The target, a plastocyanin/azurin family copper-binding protein from Aliamphritea: MPGKTELSKQVVNNQLPDISRRNWLFRVMQLGGALALPVPLVSLAAQQYKVSIQSFAFVPAQLKVAPGDQITWFNEDIVPHTATAKDHSWDTGIIEPGQQVTVQIPAGAGAEYYCLYHPMMLGSIS

The starting binder, a nanobody: QVQLAESGGGLVQPGGSLRLSCSASGGFSSIYLMGWYRQAPGKQRELVASINFLVDDYTNYADSVKGRFTISRDNVEKRVYLEMNNLKPEDTAVYYCNARASGVSYWGQGTQVTVSS

The predicted pose of the binder on its target:
Amino acid sequence: MPGKTELSKQVVNNQLPDISRRNWLFRVMQLGGALALPVPLVSLAAQQYKVSIQSFAFVPAQLKVAPGDQITWFNEDIVPHTATAKDHSWDTGIIEPGQQVTVQIPAGAGAEYYCLYHPMMLGSIS
Amino acid sequence: QVQLAESGGGLVQPGGSLRLSCSASGGFSSIYLMGWYRQAPGKQRELVASINFLVDDYTNYADSVKGRFTISRDNVEKRVYLEMNNLKPEDTAVYYCNARASGVSYWGQGTQVTVSS
Repeated sequence: MPGKTELSKQVVNNQLPDISRRNWLFRVMQLGGALALPVPLVSLAAQQYKVSIQSFAFVPAQLKVAPGDQITWFNEDIVPHTATAKDHSWDTGIIEPGQQVTVQIPAGAGAEYYCLYHPMMLGSIS
Repeated sequence: QVQLAESGGGLVQPGGSLRLSCSASGGFSSIYLMGWYRQAPGKQRELVASINFLVDDYTNYADSVKGRFTISRDNVEKRVYLEMNNLKPEDTAVYYCNARASGVSYWGQGTQVTVSS
């Protein structure tokens, strides 16, 4: 009886099955074979990278990423910074000291970026 | 939430001038970067000029407009301008104002500029 209430807590775990009906099939197979696992293929492709901002520099200054990857800039300086694409197709906004911002890099995004406060602070992604 | 409205577009002969204006409301003080973009038919939208509020209104221009276009702002009226001189047919496009606040872009609806020979 009562147990039909919501699964709103399950919603919180969105990593769960979004079972669309297709996904249901995968689950059944996993029960039978465990192998399906696989998958990990995981798209691990979707990588997450970190760039430290310290001493008025991006570290690393050059980073190789693919579209859809995420980069987190962490500001270890005591002044604010940004990471802003030179063509302005993306940017972190202002990153206050001690804070961090994550950006998912758009397809076709500009490869070079800089700090709006310190235009000679340069970085690149490729 | 920032709202932008462009004005000043129109039809002009080659060699003529136009001045675009972009009024910002709803949070001008939180904006740190504004610019003008343009999109001609069949082309990708491109940055034309920008003004960086974080460093004494430092300006930047696309090479194709450098020396002919000037971006500026008026804090009292919360507006950004694009003065366009010596206009060429290749400047024909819809011009969009853009503002960035807190990592988010806000766009105006666009104003048509047509340079007809």

The site lies in the target's loops and includes H88, D91, G93, I94, L116, Y117 and P119. The binder meets it through its three CDR loops and framework L47. Numbering is sequential along each chain and follows no antibody scheme. All structures and binding outcomes here are computed predictions, not measurements. Each trial mutates the working design, the best so far, and is compared with it.

Problem 1. Binder Y32 in CDR1 hydrogen-bonds to target D91 and packs against D91, G93 and L116. In CDR2, L54 contacts target L116 and Y117, while CDR3's G103 grazes target residues 91 to 93. How does Y32->K/L54->V/G103->Y fare?

Solution. It ranks far worse, with no reliable placement on the target. Lysine could pair with D91 but lacks a ring's packing surface, and valine has less reach than leucine. Any of the mutations may be responsible.

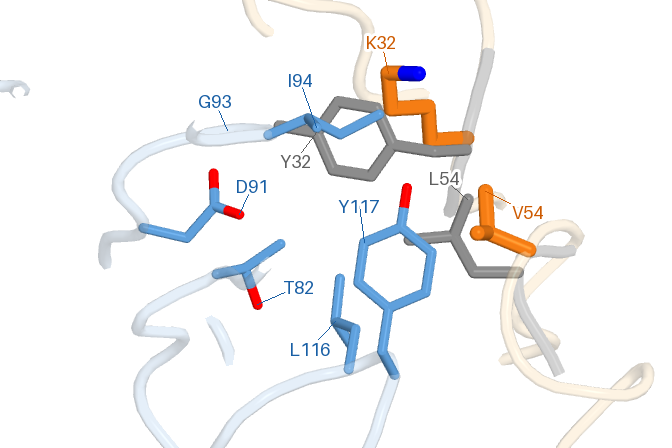
Y32->K/L54->V overlaid on the earlier pose near target D91, L116 and Y117, with old side chains gray, new ones orange and target residues blue. These views use one predicted model apiece and draw its polar contacts as dashes; the text goes by what most predictions agree on, which may be fewer bonds.

Problem 2. Binder S50 in CDR2 brushes target H88, and L54 rests on target L116 and Y117. What does S50->N/L54->F do?

Solution. The modelled interaction gets much weaker, and the pose becomes uncertain. Phenylalanine may be too bulky for leucine's place, though N50 could also contribute.

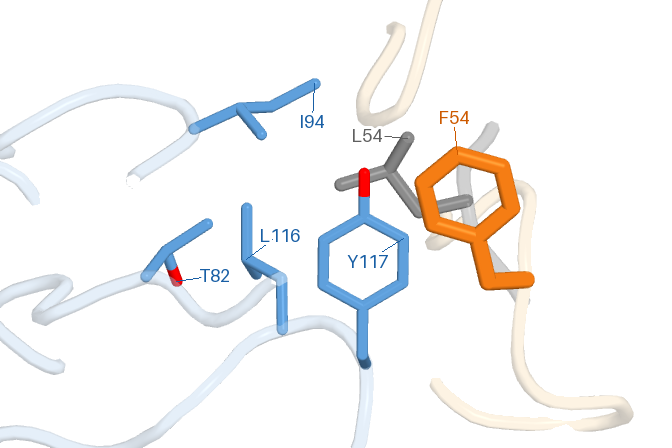
L54->F near target I94, L116 and Y117.

Problem 3. Binder Y32 supplies both packing and a hydrogen bond to target D91. What follows from Y32->Q alone?

Solution. Binding is predicted to suffer greatly, and no convincing pose emerges. Glutamine can donate hydrogen bonds too, so that ability alone seems insufficient: tyrosine's shape probably matters.

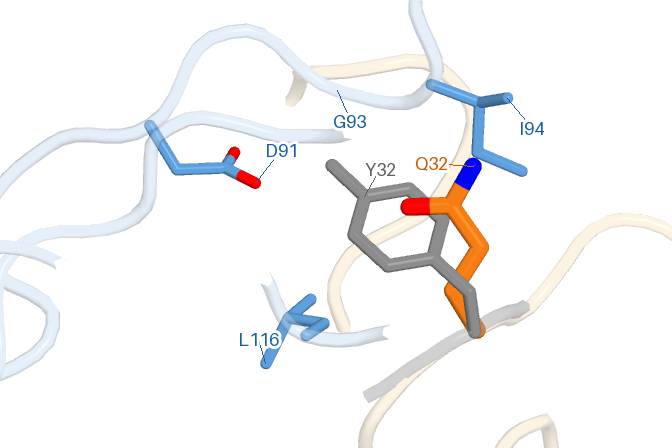
Y32->Q overlaid on the earlier pose near target D91, G93 and L116.

Problem 4. Binder L33 in CDR1 packs against target H88 and L116. N52 in CDR2 touches L116 and hydrogen-bonds to its backbone. How does L33->Q/N52->W compare?

Solution. It comes out far behind in the prediction, without a dependable pose. Glutamine makes a nonpolar contact polar, and tryptophan is unlikely to reproduce asparagine's close backbone bond.

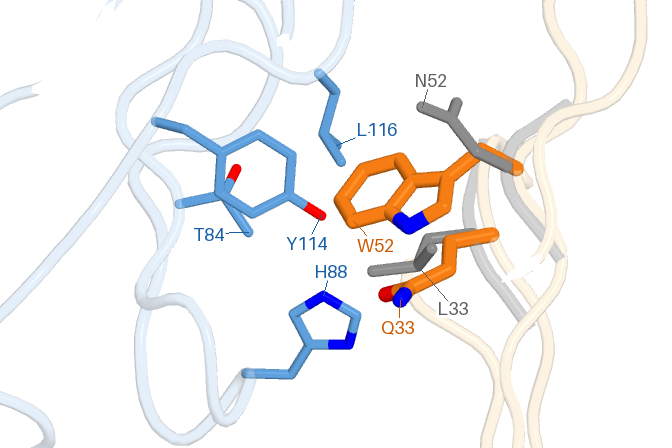
L33->Q/N52->W overlaid on the earlier pose near target H88 and L116.

Problem 5. Binder Y32 hydrogen-bonds to target D91, and R100 in CDR3 packs against D91 and forms a salt bridge with it. What is the effect of Y32->D/R100->P?

Solution. The pair is computed to be highly unfavorable, leaving the placement unresolved. Both of D91's partners are gone, and the new aspartate may repel it.

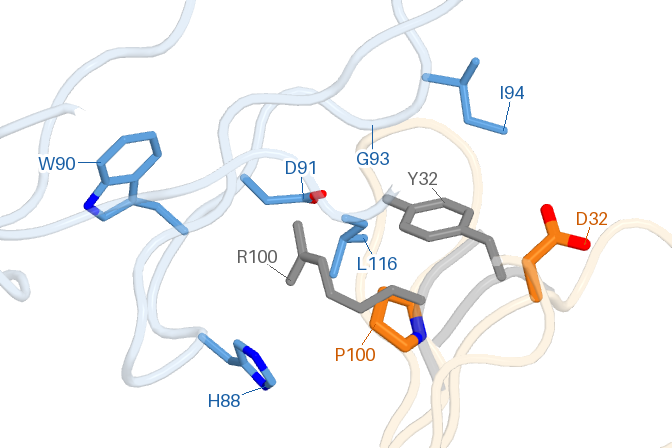
Y32->D/R100->P overlaid on the earlier pose near target D91 and G93.

Problem 6. Binder Y32 lies against target D91, G93 and L116, while S50 only skims target H88. Where does Y32->R/S50->D rank?

Solution. It ranks far worse and yields no trustworthy complex. Arginine's charge suits D91, but its flexible chain may replace the ring poorly. The part played by D50 is unknown.

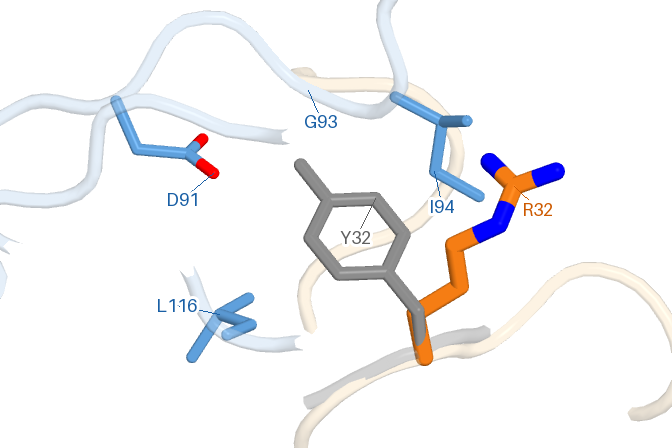
Y32->R overlaid on the earlier pose near target D91 and L116.

Problem 7. Binder Y32 and L33 share target L116, and also reach target D91 and H88 respectively. What happens with Y32->D/L33->P?

Solution. The prediction puts it far behind, with no settled pose. Two packing side chains shrink at once, and proline may distort CDR1.

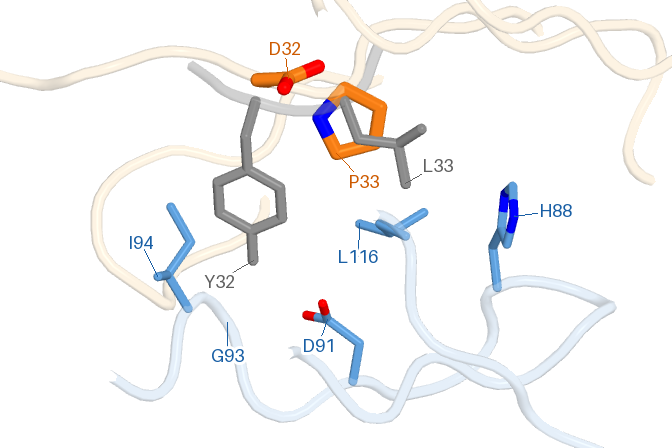
Y32->D/L33->P overlaid on the earlier pose near target H88, D91 and L116.

Problem 8. Binder L33 touches target H88 and L116. What does L33->F do by itself?

Solution. It is predicted to impair binding severely, and the binder cannot be placed with confidence. Both side chains are hydrophobic, so leucine's size and shape probably count.

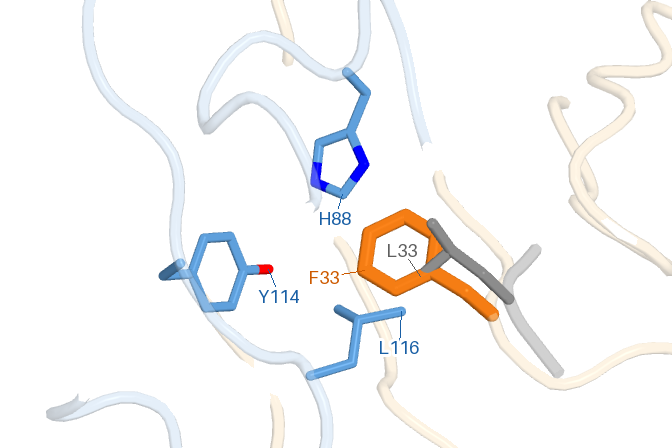
L33->F near target H88, Y114 and L116.

Problem 9. Binder S30 in CDR1 has no consistent target contact, and S50 grazes target H88. How does S30->R/S50->Q fare?

Solution. It ranks better and becomes the working design. R30 packs against target I94, while Q50 still only grazes H88. Binder Y58 gains contact with target Y114, L33 leaves H88, and R100 loses its packing against D91. Arginine's long carbon chain may help by covering nonpolar I94, but neither mutation is tested alone.

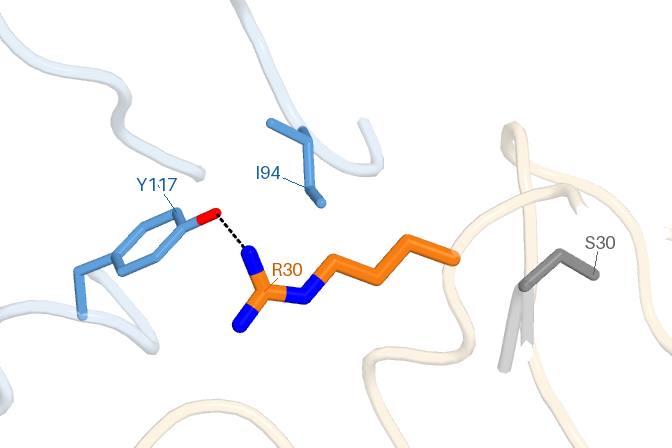
S30->R near target I94 and Y117.

Problem 10. Binder Y32 now touches target I94 alongside its earlier partners. N52 bonds to the backbone of target L116, and V55 in CDR2 contacts target Y117 and P119. What comes of Y32->T/N52->S/V55->I?

Solution. The modelled interaction gets far weaker, with no credible pose. The shorter threonine and serine may fail to reach their hydrogen-bond partners, and the effect of I55 cannot be separated out.

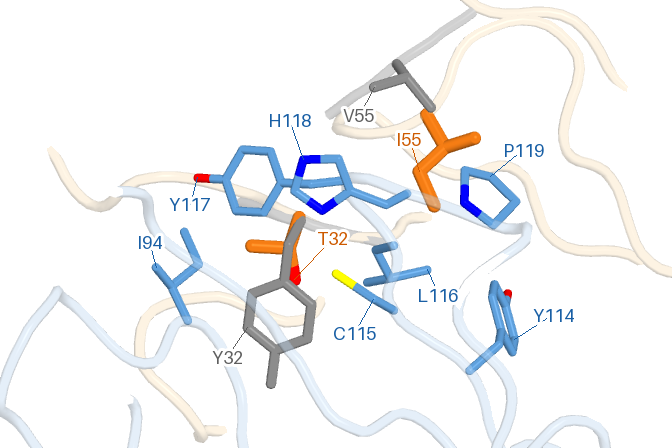
Y32->T/V55->I overlaid on the earlier pose near target I94, Y117 and P119.

Problem 11. Binder Y58 in CDR2 packs against target Y114. How does Y58->D compare?

Solution. It ranks worse. D58 makes no lasting target contact, and binder L33 regains target H88 as L47 loses it. A short, charged side chain probably cannot replace the ring's packing.

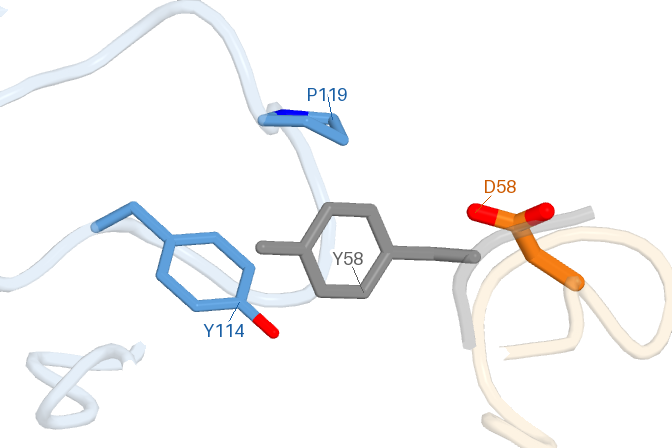
Y58->D near target Y114 and P119.

Problem 12. Binder R30, Y32 and L54 all touch target I94. Y32 also bonds to target D91, and L54 reaches target L116 and Y117. What does R30->L/Y32->F/L54->I do?

Solution. It is computed to be strongly unfavorable, and its pose is unreliable. Phenylalanine keeps the ring but lacks the hydroxyl for D91, a plausible cause, although the other mutations also alter packing.

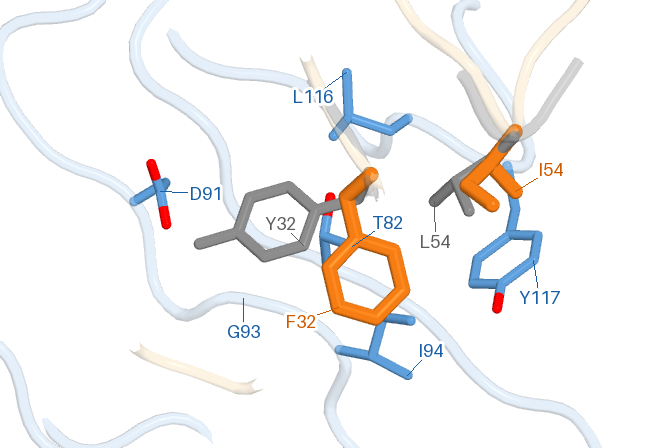
Y32->F/L54->I overlaid on the earlier pose near target D91, I94 and L116.

Problem 13. Binder R30, L33 and Y58 pack against target I94, L116 and Y114 respectively. Where does R30->Q/L33->Q/Y58->N land?

Solution. It comes out far behind, and the prediction offers no firm placement. Polar amides probably cover these largely nonpolar surfaces poorly.

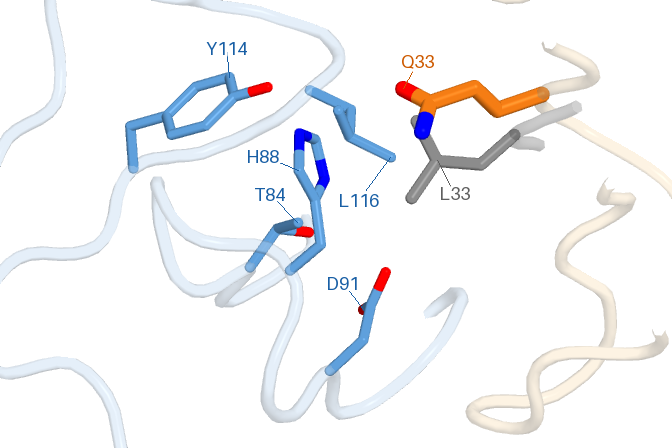
L33->Q near target H88, Y114 and L116.

Problem 14. Binder D57 in CDR2 makes no regular contact with the target. What is the effect of D57->G?

Solution. The mutation is predicted to improve binding and joins the working design. G57 makes no steady contact either, but its neighbor Y58 moves from target Y114 to P119. Glycine's backbone freedom, or the loss of a charge, may let the loop settle differently.

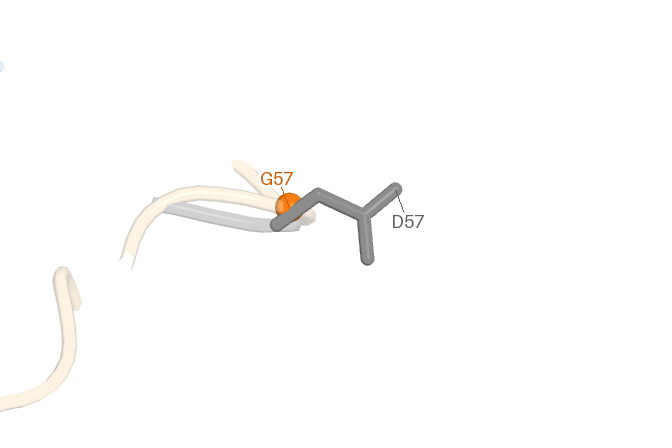
D57->G, with no target residue close enough to be drawn.

Problem 15. Binder Y32 bonds to target D91 and packs against D91, G93, I94 and L116, while Q50 brushes target H88. How does Y32->T/Q50->H fare?

Solution. It ranks far worse. The pose shifts, and T32 retains only I94. H50 packs against H88 and hydrogen-bonds to it. Binder L33 regains H88 and R100 its packing on D91, while L47 loses H88. These gains apparently cannot offset losing tyrosine's contacts.

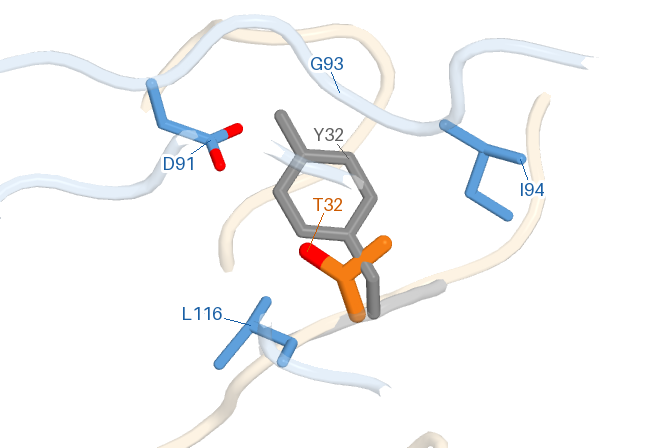
Y32->T near target D91, G93, I94 and L116.

Problem 16. Binder Y32 hydrogen-bonds to target D91, which binder G103 only skims. What follows from Y32->R/G103->R?

Solution. The modelled interaction weakens sharply, leaving no dependable pose. Extra positive charge near D91 seems no substitute for tyrosine's fit, and R103 may crowd the site.

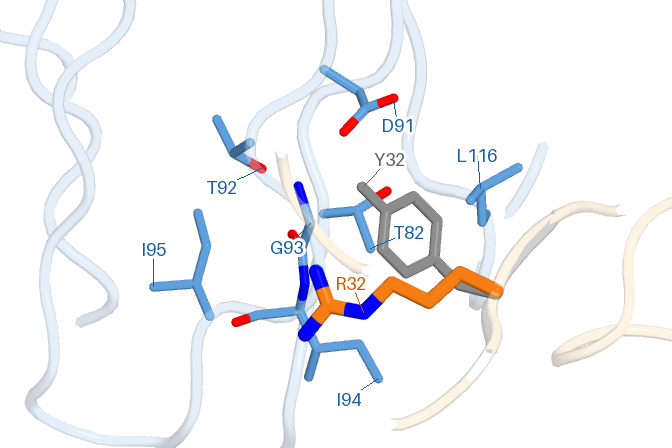
Y32->R overlaid on the earlier pose near target D91, G93 and I94.

Problem 17. In binder CDR2, V55 contacts target Y117 and P119, while F53 and D56 have no consistent target partner. How does F53->T/V55->I/D56->E compare?

Solution. It comes out ahead in the prediction and becomes the working design. I55 keeps valine's partners, and T53 and E56 stay off the target, so the contacts do not explain the gain. Isoleucine may fill the space more snugly, but no mutation can take sole credit.

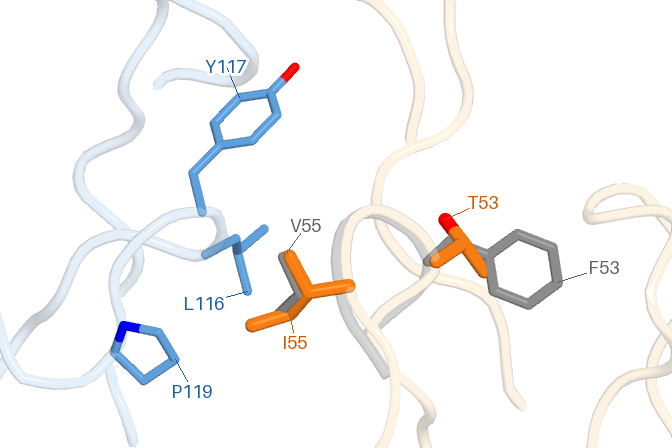
F53->T/V55->I near target L116, Y117 and P119.

Problem 18. Binder Y32 spans target D91, G93, I94 and L116, and L33 rests on L116. What happens with Y32->R/L33->Y?

Solution. It is predicted to impair binding greatly, with no clear pose. As earlier trials suggest, losing the ring at 32 or adding one at 33 could each suffice.

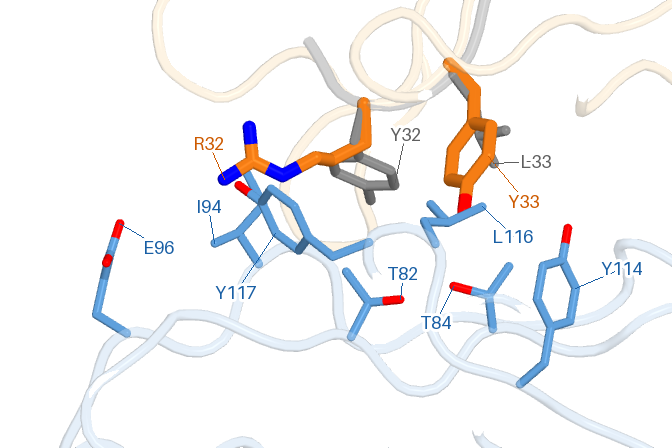
Y32->R/L33->Y overlaid on the earlier pose near target I94, L116 and Y117.

The best design comes from trial 17 and carries S30->R/S50->Q/F53->T/V55->I/D56->E/D57->G. It ranks far better than the start and has a confidently predicted interface.

Its sequence: QVQLAESGGGLVQPGGSLRLSCSASGGFSRIYLMGWYRQAPGKQRELVAQINTLIEGYTNYADSVKGRFTISRDNVEKRVYLEMNNLKPEDTAVYYCNARASGVSYWGQGTQVTVSS

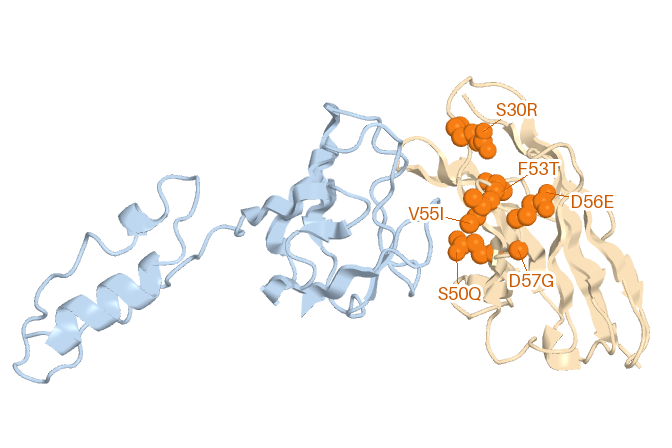
The final complex, with the target pale blue, the binder pale orange and side chains that differ from the start as orange spheres.

The predictions favor a binder that covers target I94, L116, Y117 and P119 with well-fitted nonpolar surfaces and supplies a few precise polar partners. Binder Y32 is central, with a ring for packing and a hydroxyl for target D91. Every variant replacing it ranks far worse, although only glutamine is tested alone. Binder L33 and L54 provide medium-sized aliphatic contacts to target L116, N52 bonds to its backbone, R100 forms a salt bridge with D91, and L47 rests on target H88. The evidence for keeping N52, L54 and R100 comes only from combined mutations, and L47 is untested.

The predicted gains arise around this core, in designs with a long arginine at binder position 30 against target I94, isoleucine at 55 against Y117 and P119, and glycine at 57 beside an aromatic Y58 that reaches P119. Of these mutations, only the glycine is shown to help alone. The predictions argue against a ring at 33, an aspartate at 58, and trading the tyrosine at 32 for a charge or a smaller polar group.